Client: The target is a peptidase C39 domain-containing protein from Rhizobiaceae, with this sequence: MSLRQPGQVRFPFHSQLPRDDGCGVRVLQMLTGMTYDQVAAMVDWGERSVHYTRWDDVCRVLRSLGWPIGAPIRTSEWSDIQGVAVVHVDGDHFLLYDSVNRLFYDPGEPEGPAVVTSHTPTSYLTVQPGERAPAR

The starting minibinder is: QSLIEQRLEVLQEFARQNPQLARVLRQIERGLRSEGGQSKEGYRQQYGLLQKFIRKNLQQFNPEQREALFELADALYEAVRQAQ

Predicted complex (target, then binder):
Amino acid sequence: MSLRQPGQVRFPFHSQLPRDDGCGVRVLQMLTGMTYDQVAAMVDWGERSVHYTRWDDVCRVLRSLGWPIGAPIRTSEWSDIQGVAVVHVDGDHFLLYDSVNRLFYDPGEPEGPAVVTSHTPTSYLTVQPGERAPAR
Amino acid sequence: QSLIEQRLEVLQEFARQNPQLARVLRQIERGLRSEGGQSKEGYRQQYGLLQKFIRKNLQQFNPEQREALFELADALYEAVRQAQ
């Protein structure tokens, strides 16, 4: 079985702005190919005045789109994460990780994806984007 | 004087009475003065350091101080995007 080449970029990179709390929205944008506004419209913000997402928001959006997902899993090790995952890092930030190509799509970075990160995972949700979205 | 230097000067006034801020500003300045510090990777490292500081510490700052922190973050963000 041949290894995938490192650095194959599978998702469009979308950076959040410096004042922007929308890291989860950007991760969902990178994963789904939707616009920022389309993703944000799917979140029930309630009384929130900023785009801080929780795991419940991420999961609800993905389930609404028909993605087969479980529940987030706690971890402190990148090596526990196989495949493609939405990852909560440092207890306060979301990024998208592709373990197959070892690429970190961190919306907190001005540019990406990157082959390294200084973040530490706190929980993750594995997704299957190769078979994501039934048709389109 | 660059935009980053201007933003750092504003924050130095606040840092006189805030040791945590003073330490992060010294780290940023040291990184920018180092060899290769004013490169895409150098700016990226300082942007990341500042953002980590903001995420952990923003609550302790008043609105004027928060704006100054974000103005430095904006300058570093743009520097990463414009640099080689």
């Amino acid at each position: 079985m041949s290894l995938r080449q490192p650095g194959q970029v599978r998702f469009p990179f979308h950076s959040q702005l410096p004042r922007d709390d929308g890291c989860g929205v950007r991760v969902l944008q990178m994963l789904t190919g939707m616009t920022y506004d389309q993703v944000a419209a799917m979140v029930d913000w309630g009384e929130r005045s900023v785009h801080y997402t929780r795991w419940d928001d991420v999961c609800r959006v993905l389930r609404s789109l028909g993605w087969p997902i479980g529940a987030p899993i706690r971890t402190s090790e990148w090596s526990d994460i196989q495949g493609v995952a939405v990852v909560h890092v440092d207890g306060d930030h979301f990024l998208l990780y592709d373990s197959v190509n070892r690429l970190f799509y961190d919306p907190g970075e001005p540019e990406g994806p990157a082959v390294v990160t200084s973040h530490t995972p706190t929980s993750y949700l594995t997704v299957q984007p190769g078979e994501r979205a039934p048709a389109r | 004087q660059s935009l980053i230097e201007q933003r750092l000067e504003v924050l130095q006034e606040f840092a006189r009475q805030n040791p945590q801020l003073a330490r992060v500003l010294r780290q940023i300045e040291r990184g920018l003065r180092s060899e290769g510090g004013q490169s895409k990777e150098g700016y990226r490292q300082q942007y990341g350091l500042l953002q980590k500081f903001i995420r952990k510490n923003l609550q302790q700052f008043n609105p004027e101080q928060r704006e100054a922190l974000f103005e430095l973050a904006d300058a570093l963000y743009e520097a990463v995007r414009q640099a080689q």

Consultant: All the structures and binding effects we discuss are computed predictions, not laboratory measurements.

Client: What does E71->I do in the binder's helix 4?

Consultant: Predicted affinity is essentially unchanged. Either side chain only grazes the target's R19, so this position seems to contribute little. Elsewhere, the binder's R44 gains packing against target E109, while its Q51 loses a hydrogen bond to the backbone of target P18. The starting sequence remains the working design.

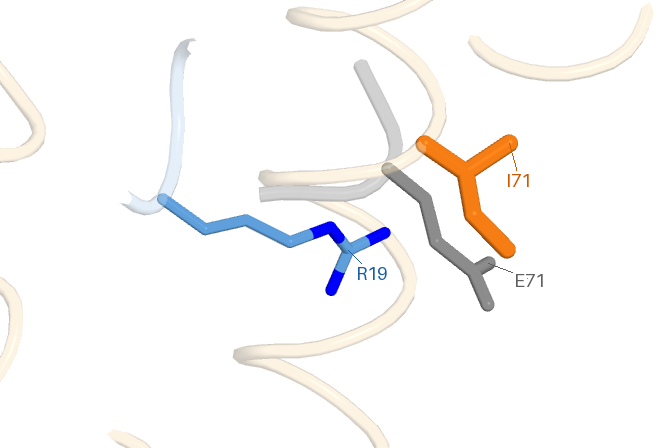
E71->I beside target R19, with the old side chain in gray, the new one in orange and target residues in blue. Throughout, dashed lines are the polar contacts of just the one model drawn; the discussion ignores those that don't recur across predictions.

Client: How about R44->Q in helix 3, with E67->M and V80->A in helix 4?

Consultant: That design is predicted to diminish binding sharply, and it has no reliable placement on the target. In the working design, R44 forms a salt bridge with target E109, E67 forms one with target R19, and V80 rests against target P110. The replacements remove both charges and shrink the valine, but their effects cannot be separated here.

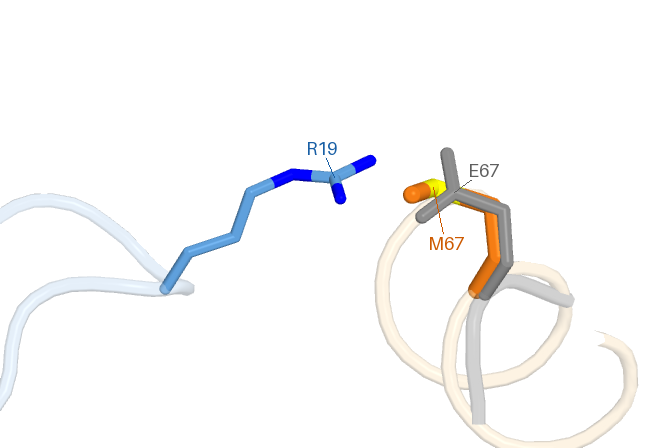
E67->M near target R19, overlaid on the working design's pose.

Client: And R55->I, in helix 3?

Consultant: Predicted affinity is lower. R55 only brushes target D92, whereas I55 lies against target V115, with the binder sitting in a different pose. Because the whole arrangement shifts, that new hydrophobic contact cannot be read as a simple local gain.

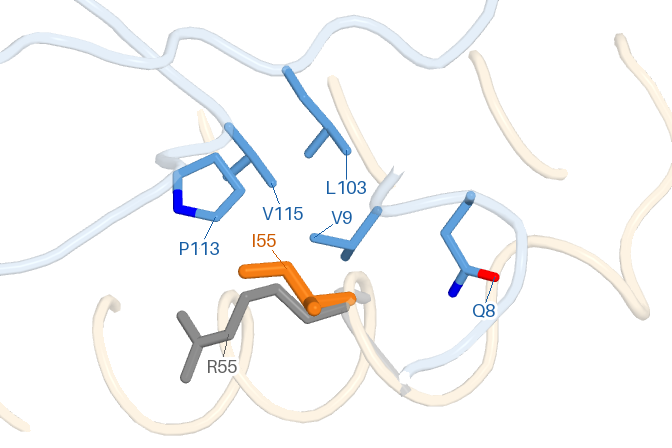
R55->I with target V9, P113 and V115, the old binder superimposed on the new pose.

Client: What if K40->N and Y47->Q in helix 3 accompany R81->H in helix 4?

Consultant: Predicted affinity is far lower, and the binder's position becomes uncertain. K40 normally pairs with the target's acidic E111, Y47 packs against target P18 and P110, and R81 just skims P110 and E111. Aromatic rings suit proline surfaces, so losing the tyrosine may matter, as may losing the lysine's charge. Neither change is isolated.

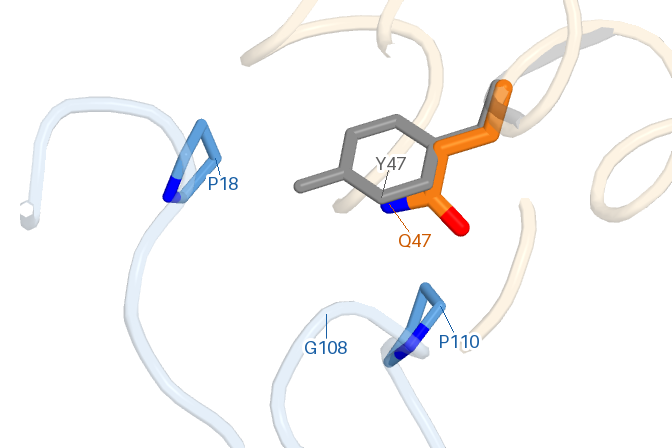
Y47->Q near target P18, G108 and P110, overlaid on the working design's pose.

Client: What comes of F70->Y, Y77->R and R81->K, all in helix 4?

Consultant: Together they are predicted to boost binding, and this becomes the working design. F70 packs only against target R19, while Y70 also reaches P18. R77 keeps the tyrosine's hydrogen bond to target S15 and its packing on P18 and P110, though not on L17 in this model. K81 settles against P110, which R81 hardly reaches.

Other binder residues adjust too. K56 gains a salt bridge with target D92, A73 meets P18, and Q51 trades its backbone hydrogen bond for packing on target G108. Fuller coverage of the prolines may help, but no single replacement can take the credit.

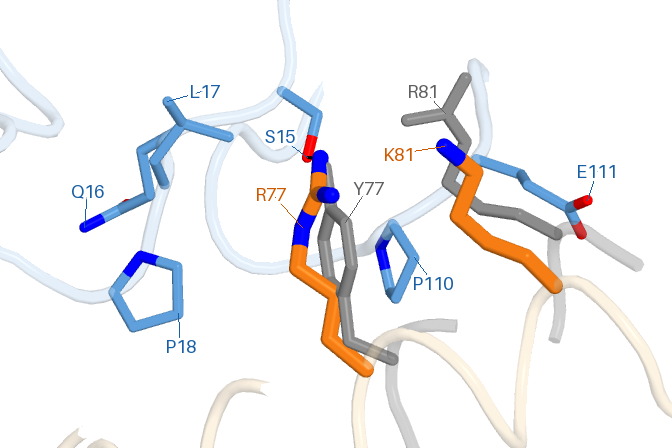
Y77->R and R81->K with target S15, L17, P18, P110 and E111.

Client: From there, what about R55->N, E67->R and Y70->W?

Consultant: Predicted affinity falls steeply, with no dependable pose. In the working design, R55 now forms a salt bridge with target D92 and leans on H93. Asparagine gives up that charge, arginine at 67 would face the target's like-charged R19, and tryptophan might crowd P18 and R19. Any of these could contribute.

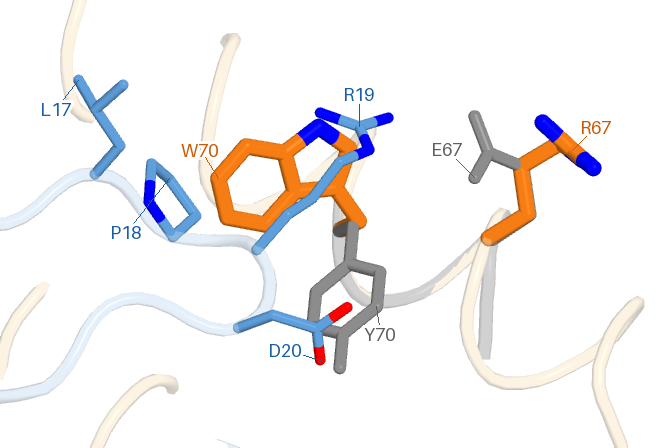
Y70->W and E67->R near target P18, R19 and D20, overlaid on the working design's pose.

Client: What does Q51->A do by itself, in helix 3?

Consultant: It is predicted to diminish binding greatly, and the model cannot place the binder with confidence. Q51 lies against target G108. Glycine has no side chain to offer, so the binder probably needs to span that space itself, and alanine may be too short.

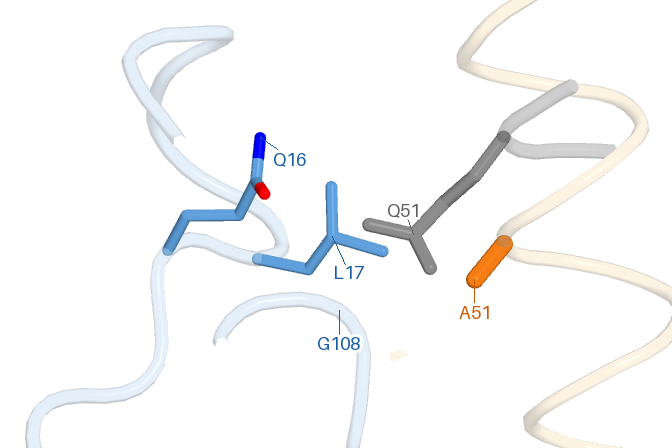
Q51->A with target Q16, L17 and G108.

Client: And K56->A, on the same helix?

Consultant: Predicted affinity is much lower, without a convincing pose. Alanine has neither the reach nor the charge for K56's salt bridge with target D92, which suggests that this pairing helps anchor helix 3.

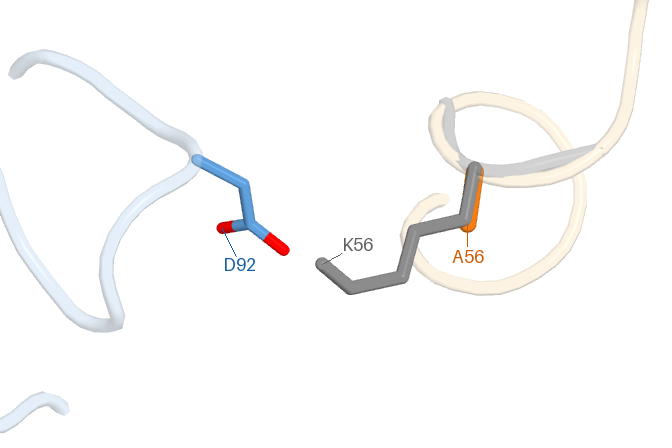
K56->A near target D92, overlaid on the working design's pose.

Client: How does E67->M fare alone?

Consultant: It is predicted to diminish binding. Methionine still packs against target R19, but the salt bridge is gone. Contact with the arginine apparently does not make up for losing the opposite charge.

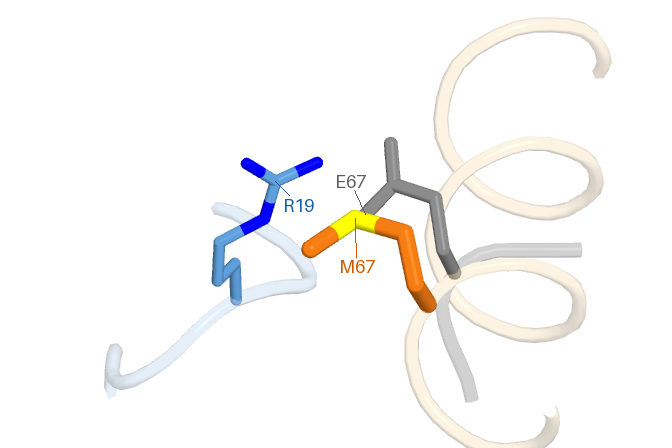
E67->M beside target R19.

Client: What happens with K52->N, in helix 3?

Consultant: This design has far lower predicted affinity and no settled pose. In the working design, K52 also forms a salt bridge with target D92. A short, neutral asparagine cannot reproduce it, which points to a need for positive charge along this stretch of the binder.

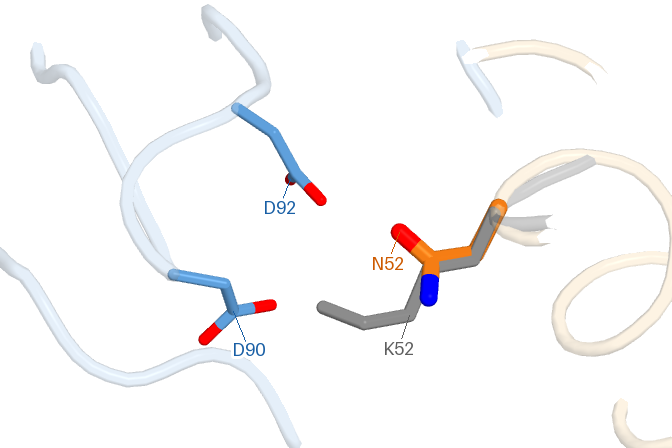
K52->N near target D90 and D92, overlaid on the working design's pose.

Client: What about Y70->D?

Consultant: It is predicted to diminish binding severely, leaving the placement unresolved. Aspartate might seem a good partner for target R19, but Y70 lays a broad ring against both P18 and R19. That surface is probably worth more here than another negative charge.

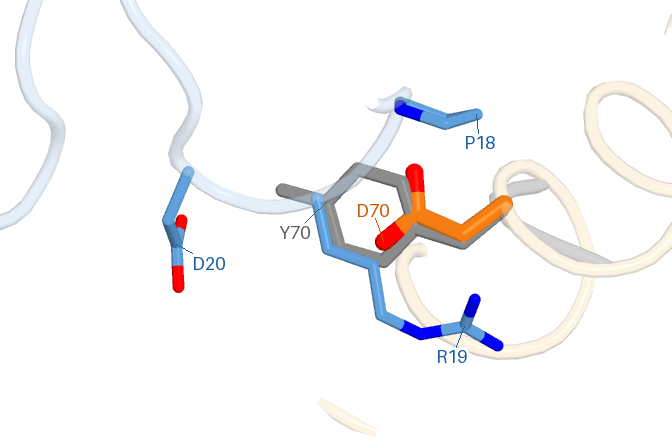
Y70->D near target P18, R19 and D20, overlaid on the working design's pose.

Client: And K52->H?

Consultant: Predicted affinity is lower. Histidine, shorter and mostly uncharged at neutral pH, loses the salt bridge to target D92 and makes no lasting contact, although binder D74 picks up packing on target P18. Both replacements at 52 fit a preference for lysine's charge, but the contacts do not explain why histidine costs less than asparagine.

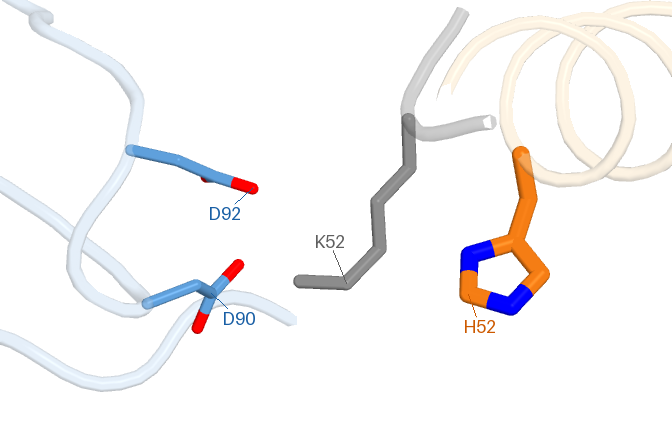
K52->H with target D90 and D92.

Client: What is the effect of D74->L, in helix 4?

Consultant: Predicted affinity drops a long way, and no trustworthy pose emerges. Like E67, D74 forms a salt bridge with target R19. Leucine is similar in shape but nonpolar, so the missing carboxylate is the likely cause.

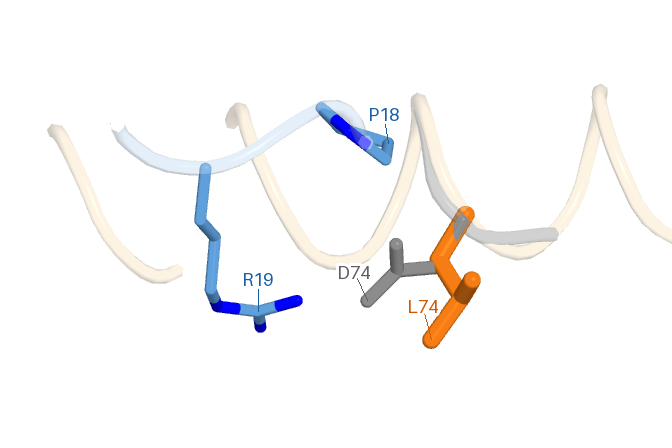
D74->L near target P18 and R19, overlaid on the working design's pose.

Client: How does R55->Q turn out?

Consultant: It is predicted to diminish binding markedly, with the binder's location in doubt. R55 pairs with target D92 and packs against H93. Glutamine can donate hydrogen bonds but is shorter and neutral. Together with the isoleucine result, this suggests the position favors a long, positive side chain.

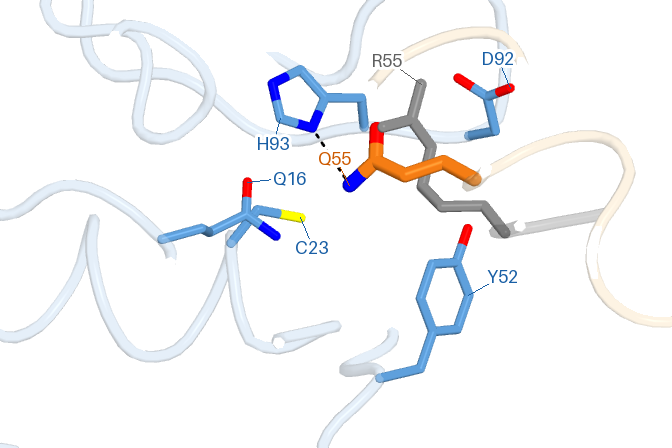
R55->Q with target Q16, D92 and H93.

Client: What about Q51->M?

Consultant: Predicted affinity is higher, and this becomes the working design. Where glutamine touches target G108, methionine packs against P18. It keeps the length that alanine lacks, and its flexible, nonpolar chain plausibly suits the proline ring better than an amide does.

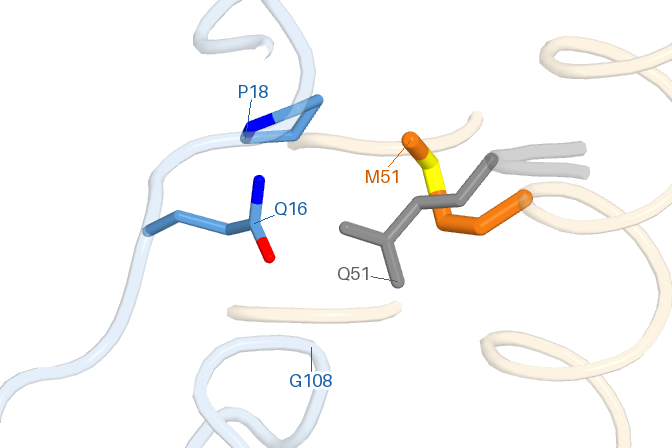
Q51->M with target Q16, P18 and G108.

Client: And R55->N, D74->F and R77->M on that design?

Consultant: The combination is predicted to diminish binding heavily, and it yields no clear pose. It removes the charges that pair R55 with target D92 and D74 with target R19. Methionine also cannot replace R77's hydrogen bond to target S15, even if it might mimic its packing on L17, P18 and P110 in the current model. The losses agree with earlier replacements at 55 and 74, but each one's share is unknown.

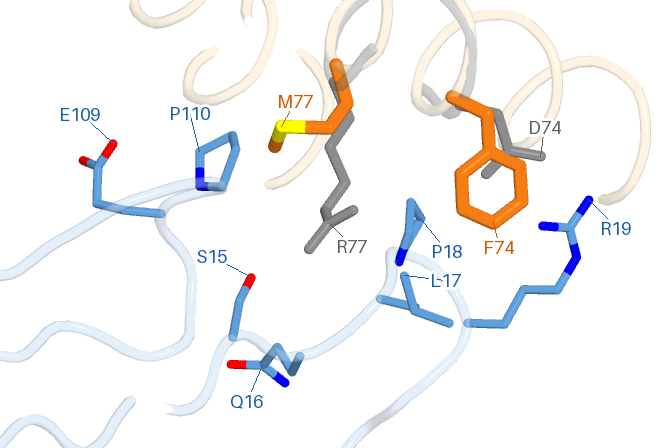
R77->M and D74->F near target S15, P18, R19 and P110, overlaid on the working design's pose.

Client: Which design comes out best overall?

Consultant: The one carrying Q51->M, F70->Y, Y77->R and R81->K. Its predicted affinity is far higher than the starting design's, and its interface is modelled with confidence. Its sequence is: QSLIEQRLEVLQEFARQNPQLARVLRQIERGLRSEGGQSKEGYRQQYGLLMKFIRKNLQQFNPEQREALYELADALREAVKQAQ

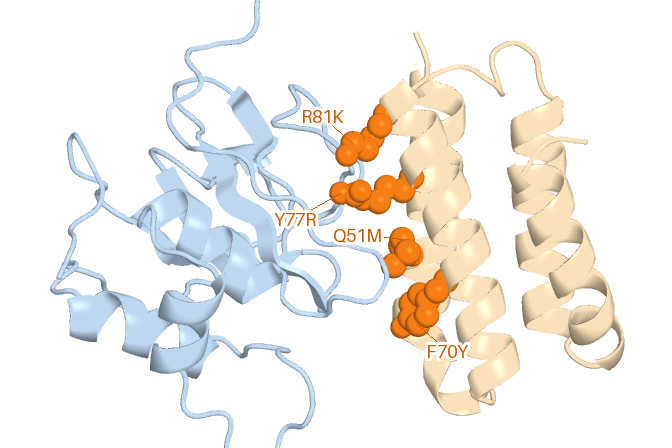
The final complex, with the target in pale blue, the binder in pale orange and side chains that differ from the start as orange spheres.

Client: What does this target want from a binder?

Consultant: The predictions favor close packing over the target's loop prolines, flanked by complementary charges, all supplied by helices 3 and 4. Binder Y47, M51, Y70, A73, R77 and V80 cover P18 and P110 between them, with R77 also hydrogen bonding to S15. Position 51 does best with a long nonpolar chain, and 70 with an aromatic ring.

Target R19 calls for acidic residues at binder positions 67 and 74. Target D92 calls for long, positive ones at 55 and 56, and lysine is favored at 52, although its salt bridge is not evident in the final model. Binder K40 and R44 pair with target E111 and E109, and K81 now rests against E111, but none of those three is changed alone, so their importance is less certain.

Position 71 tolerates isoleucine. The changes to avoid are neutralizing the partners of R19 or D92, shortening 51 to alanine, and trading the ring at 70 for a small acid.